User: The target is CheD, a probable chemoreceptor glutamine deamidase from Burkholderiales: MRSRLTEAAVHHREPVSGFVQPRQGHALNLLAGQLYFGTQAGTVRTLLGSCVALVLWHPQRRIGAMCHYLLPGRQRRDGSPDARFGDEAIGLLLHAIERSSTRPADFQTHLYGGADTMPGRDGPNFNIGERNIAIGCELIDHHGFDLQAVDVGDFVPRTVTLDLQAGRIEVRRGHSSRQAIRRIQQR

The starting nanobody is: EVQLVESGGGLVQPGGSLRLSCAASDYTFEVLAMGWYRQAPGKGREFVAAIYLGGETEYADSVKGRFTISRDNSKNTVYLQMNSLRAEDTAVYYCAAVYYEAINELYWGQGTQVTVSS

How does it sit?

Reply: Numbering sequentially along each chain, binder A33, Y37, F47, A50, Y52, A96, V98 and L106 surround F126, on a target loop. CDR1 and CDR2 meet target L70 and L71, while CDR3 reaches target L47, S50 and P157. Every structure here, like every gain, loss or tie, is a computational estimate rather than a measurement.

User: With that as the reference, what do Y52L and E56Y do?

Reply: Y52 touches target L71, F126, I128 and R131 and hydrogen-bonds to F126's backbone; E56 forms a salt bridge with R131. Predicted binding is about unchanged, so the reference stays. The pose shifts, L52 only grazes CheD, and Y56 meets target G73, R74 and Q75. Binder E58 takes over the bridge, perhaps compensating.

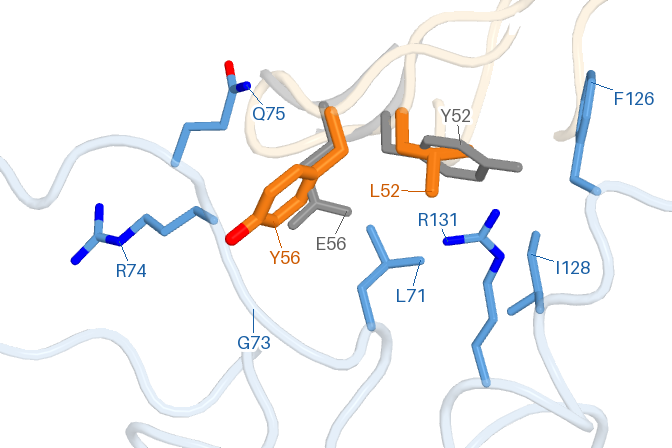
Y52L and E56Y near target Q75, F126 and R131, with old side chains gray, new ones orange and target residues blue. Only one of the repeated predictions is pictured each time, with dashes for its possible hydrogen bonds; the description keeps to bonds found in a majority of the models.

User: What about L32M, L53R and N104S?

Reply: L32 and L53 cover target L70, L71 and F85, and N104 hydrogen-bonds to target S50 and T117. This candidate is predicted to bind far worse. It has no reliable placement, though arginine may suit that nonpolar patch poorly.

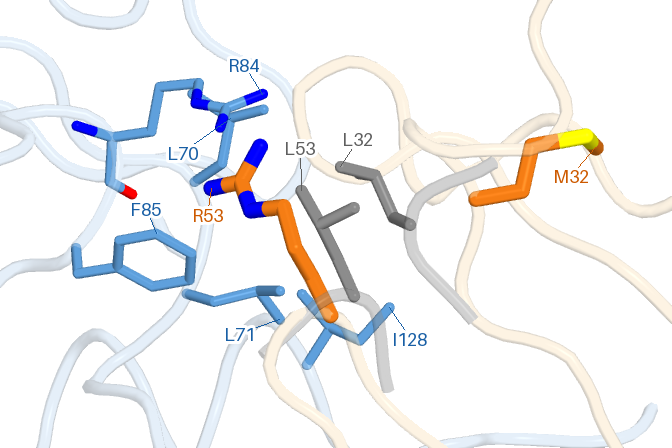
L53R and L32M overlaid on the reference pose, near target L70, L71 and F85.

User: And G54F with V98Y?

Reply: G54 makes a backbone hydrogen bond with target Q75; V98 touches target F126 and I128. The pair is predicted to weaken binding greatly. No dependable pose emerges, so crowding by the two rings is only a guess.

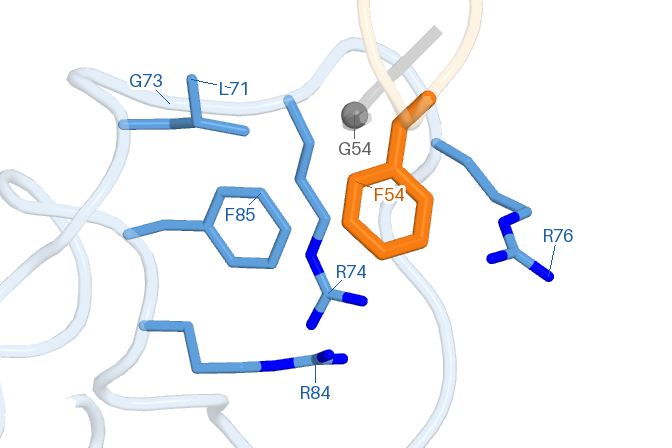
G54F near target G73, R74 and F85.

User: How do A33V and L53M fare?

Reply: A33 lies against target F126, and L53 against target L71 and F85. These edits are predicted to improve binding, making this the reference. V33 keeps its contact, and M53 adds target R84. Modest nonpolar changes may fill space better, though neither edit is isolated.

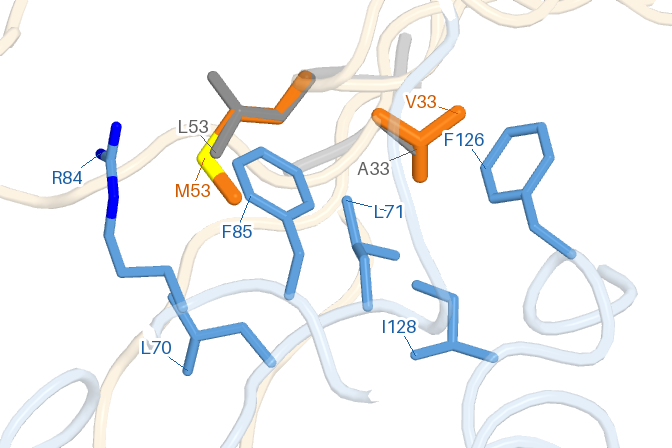
L53M and A33V near target L71, R84, F85 and F126.

User: What happens with E30I, I103L and L106K?

Reply: E30 pairs with target R84, while I103 and L106 touch target P157 and M118 respectively. The candidate is a better predicted binder and becomes the reference. I30 gives up its salt bridge, but K106 forms one with target D116 and lies along G123 and P124. L103 adds target L47 and I181, plus a backbone hydrogen bond to T117. The CDR3 gains plausibly outweigh the loss.

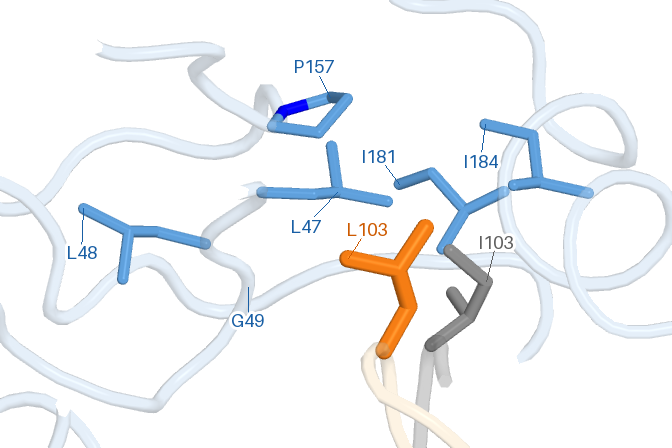
I103L near target L47, P157 and I181, with the earlier binder overlaid on the new pose.

User: What of I30V, L32Y and M34R?

Reply: L32 contacts target L70 and I128; I30 skims target L70 and R84, and M34 skims F126. The set is predicted to destabilize the complex severely. Y32 adds target C51 and L71, but the pose moves, K106 loses its bridge, and R34 finds no lasting partner. Position 34 usually faces a nanobody's core, so arginine may disturb the fold.

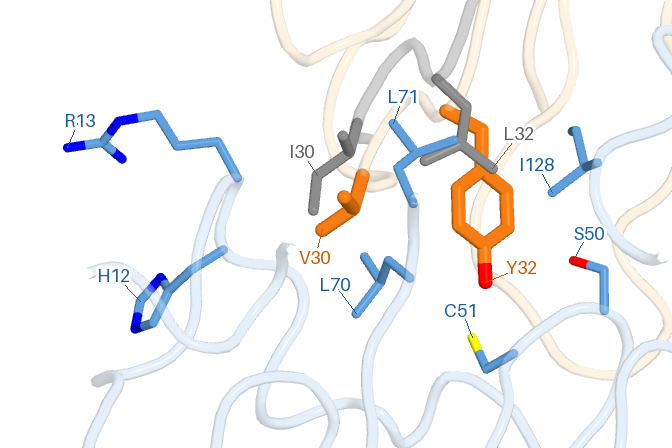
L32Y and I30V near target C51, L70, L71 and I128.

User: And V33F, V98P and E101T?

Reply: Both valines touch target F126 and I128, while E101 has no consistent contact. This is a much poorer predicted binder. Its placement is uncertain; phenylalanine might crowd target F126, and proline might distort CDR3.

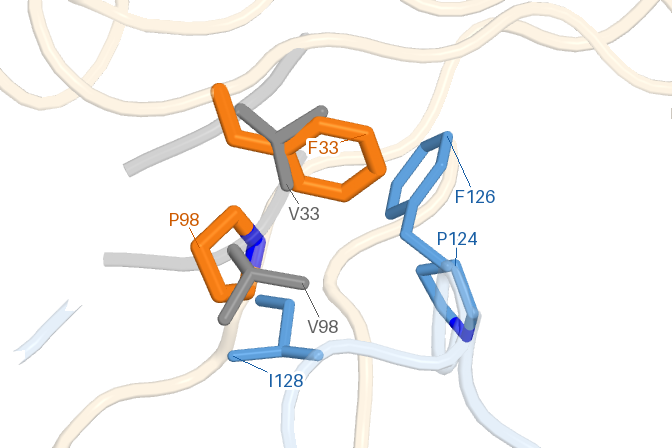
V33F and V98P overlaid on the reference pose, near target F126 and I128.

User: How about I30L, Y52M and K106G?

Reply: I30 brushes CheD, Y52 hydrogen-bonds to target F126, and K106 pairs with target D116. Predicted binding holds roughly level, and the edits are not kept. L30 reaches target P15, M52 retains target L71, and G106 loses the bridge. Binder V98 gains target N125, but the contacts hardly explain the tie.

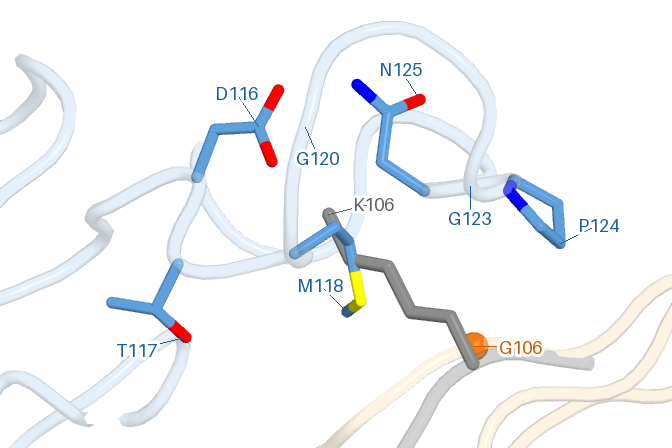
K106G near target D116, G123 and P124.

User: What do G55L and A96V give?

Reply: G55 grazes target Q75, and A96 rests against target P124 and F126. They are predicted to impair binding. L55 gains nothing, V96 keeps only F126, and binder K106 loses its bridge. Extra bulk may nudge the target loop.

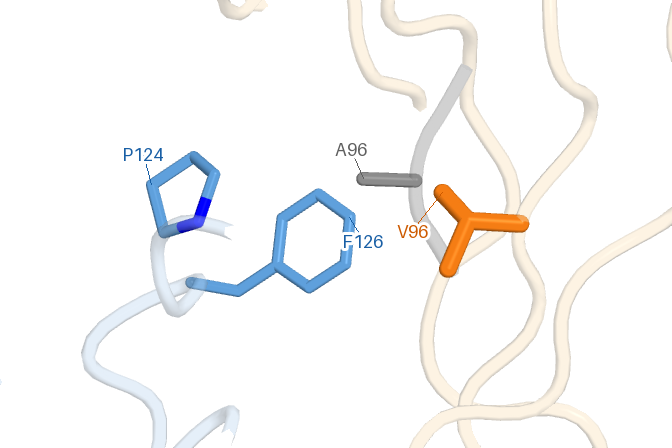
A96V beside target P124 and F126.

User: And V33W with K106M?

Reply: V33 meets target F126 and I128; K106 meets target D116, G123 and P124. The candidate is predicted to bind much worse. In a shifted pose, both new residues touch target M118, while binder Y37 and F47 lose F126. Tryptophan probably takes up room that ring needs.

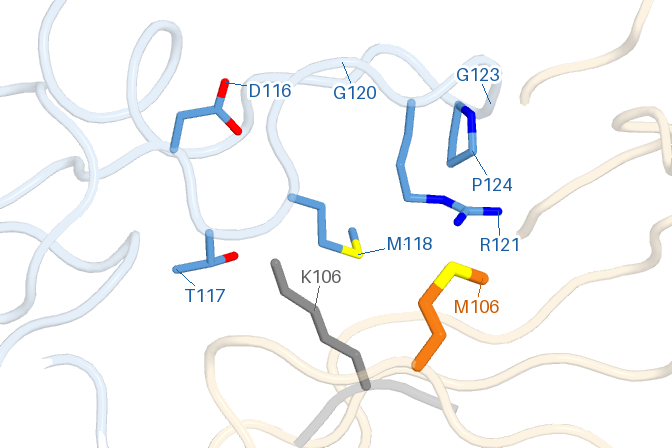
K106M near target D116, M118 and R121.

User: What about V33E and Y100F?

Reply: V33 adjoins target F126 and I128, and Y100 covers target A32, C51 and L70. Together they are predicted to weaken binding sharply. There is no trustworthy pose, but burying a charge beside F126 is a plausible cost.

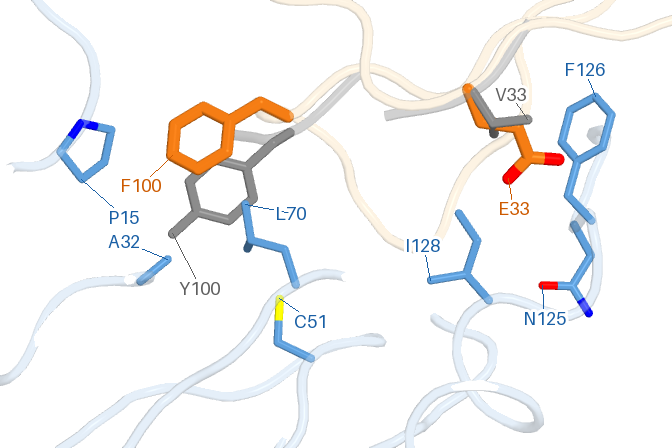
Y100F and V33E overlaid on the reference pose, near target A32, L70 and F126.

User: How do T57I and E105W compare?

Reply: T57 has no regular partner, and E105 forms a salt bridge with target R182. The pair is predicted to strengthen binding and joins the reference. I57 stays unengaged, W105 lies against target M118 and I181, and binder N104 gains a hydrogen bond to target S50's backbone. Covering nonpolar surface may be worth more than the bridge, although I57 could contribute indirectly.

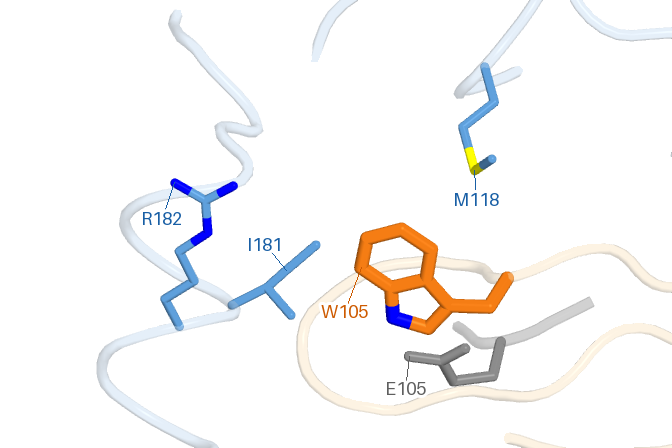
E105W near target M118, I181 and R182.

User: What follows from Y100N and N104R?

Reply: Y100 touches target A32, C51 and L70, while N104 hydrogen-bonds to target S50. These edits are predicted to impair binding heavily. The binder shifts, N100 keeps only L70, and R104 has no stable contact. Losing both the ring and a compact polar fit probably matters.

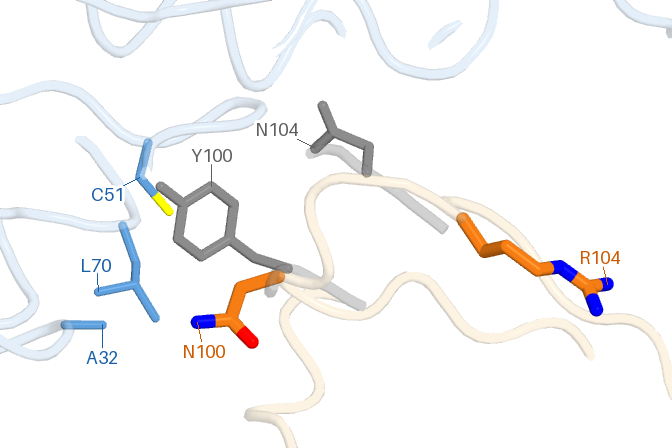
N104R and Y100N near target A32, C51 and L70, with the earlier binder overlaid on the new pose.

User: And Y52D, L103R and W105R?

Reply: Y52 contacts target L71, F126 and R131; L103 and W105 cover target L47, P157, M118 and I181. The result is a poorer predicted binder. D52 pairs with R131 in an altered pose, but neither new arginine settles against CheD, suggesting their patch prefers nonpolar partners.

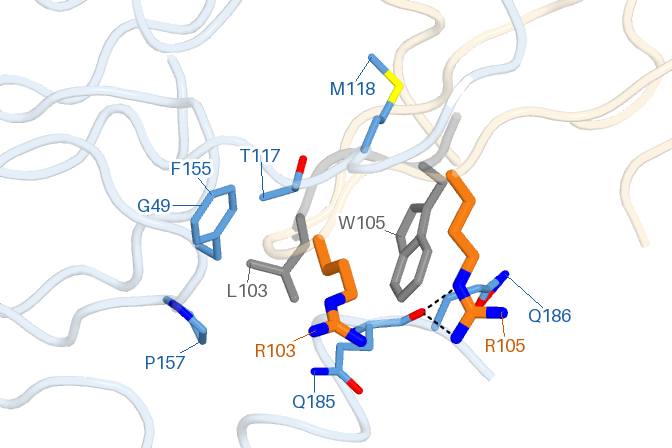
L103R and W105R near target T117, M118, F155 and P157.

User: What of G35T with W105Y?

Reply: G35 just reaches target F126, and W105 covers target M118 and I181. The edits are predicted to destabilize the complex greatly. The pose changes, with Y105 meeting target R178. T35 touches F126, but binder F47 loses that contact and Y52 its hydrogen bond, so threonine may displace the ring.

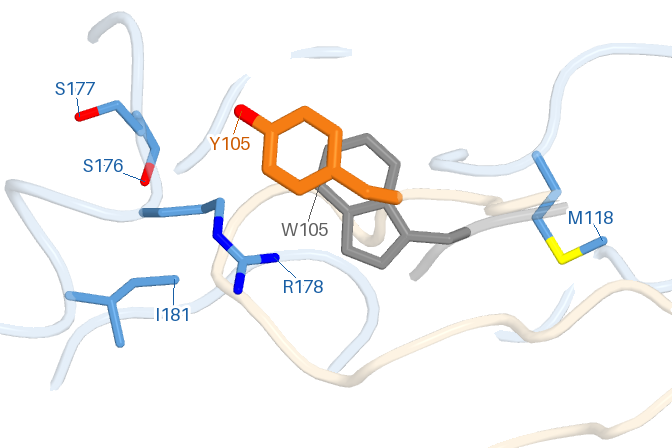
W105Y near target M118, R178 and I181.

User: How about L32Y and V33I?

Reply: L32 sits against target L70 and I128, and V33 against target F126. This candidate is predicted to bind far worse. It cannot be placed reliably; both larger side chains may overfill a close fit.

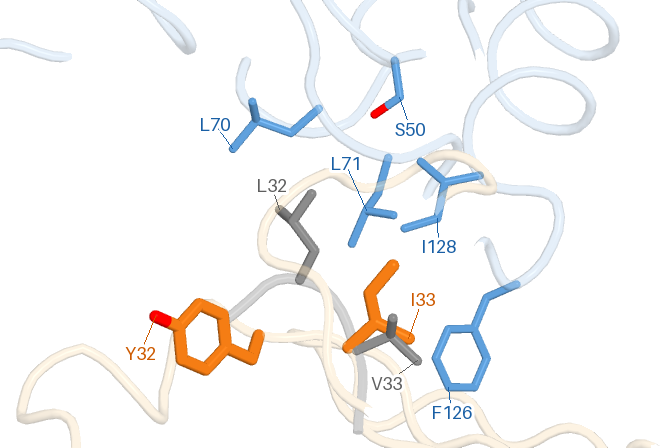
L32Y and V33I overlaid on the reference pose, near target L70, F126 and I128.

User: And L32F, G35D and Y52D?

Reply: L32 meets target L70 and I128, while G35 grazes target F126 and Y52 hydrogen-bonds to it. The trio is predicted to weaken binding severely. The pose is unresolved, but two acids beside a nonpolar ring could be costly.

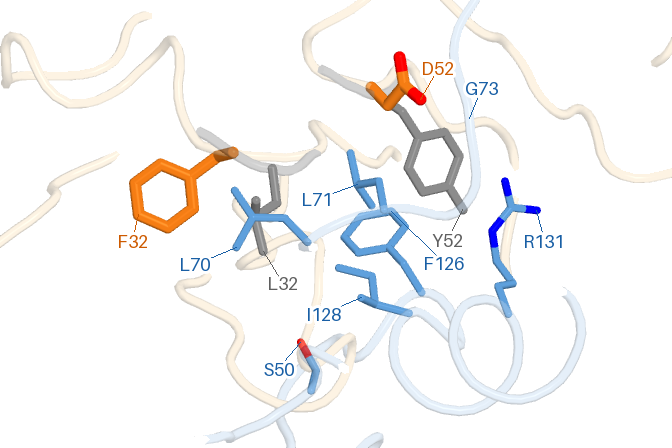
Y52D and L32F overlaid on the reference pose, near target L70, F126 and R131.

User: What do G54Q, N104A and Y107F do?

Reply: G54 and N104 hydrogen-bond to target Q75 and S50 respectively, and Y107 brushes target P124. This is a far poorer predicted binder. Q54 bonds instead to target G73, A104 has just a backbone bond to target T117, and F107 changes little. The lost hydrogen bonds may explain the drop.

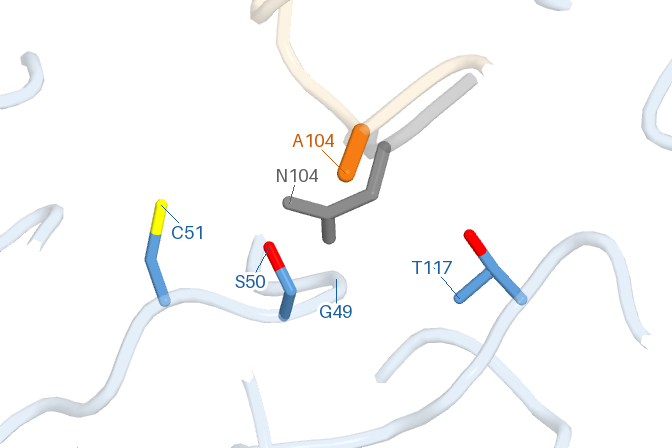
N104A near target G49, S50, C51 and T117.

User: Which design comes out best overall?

Reply: The one carrying E30I, A33V, L53M, T57I, I103L, E105W and L106K. It is predicted to bind far better than the start, with moderate confidence in its modelled interface.

Its sequence is: EVQLVESGGGLVQPGGSLRLSCAASDYTFIVLVMGWYRQAPGKGREFVAAIYMGGEIEYADSVKGRFTISRDNSKNTVYLQMNSLRAEDTAVYYCAAVYYEALNWKYWGQGTQVTVSS

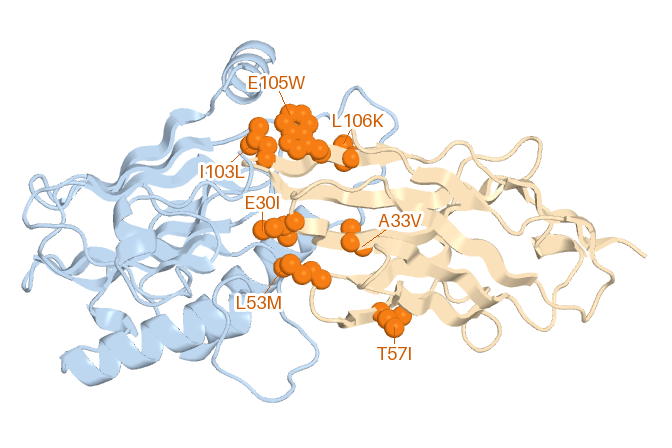
The final complex, with the target pale blue, the binder pale orange and side chains differing from the start as orange spheres.

User: So what does this target want from a binder?

Reply: The predictions favor a snug nonpolar pocket for target F126, built from binder Y37, F47 and Y52 with small V33, A50, A96 and V98. Nearby, binder L32, M53 and Y100 supply hydrophobic cover for target L70, L71 and F85. In CDR3, they favor nonpolar L103 and W105 against target L47, P157, M118 and I181, with N104 hydrogen-bonding to target S50. Binder G54 provides a backbone bond and K106 a salt bridge, although one candidate replaces both K106 and Y52 at little predicted cost.

They disfavor aromatics at binder position 32, anything larger than valine at 33, replacing G35, G54 or N104, and charges facing the nonpolar patches. Because every candidate combines edits, these are recurring patterns rather than isolated effects.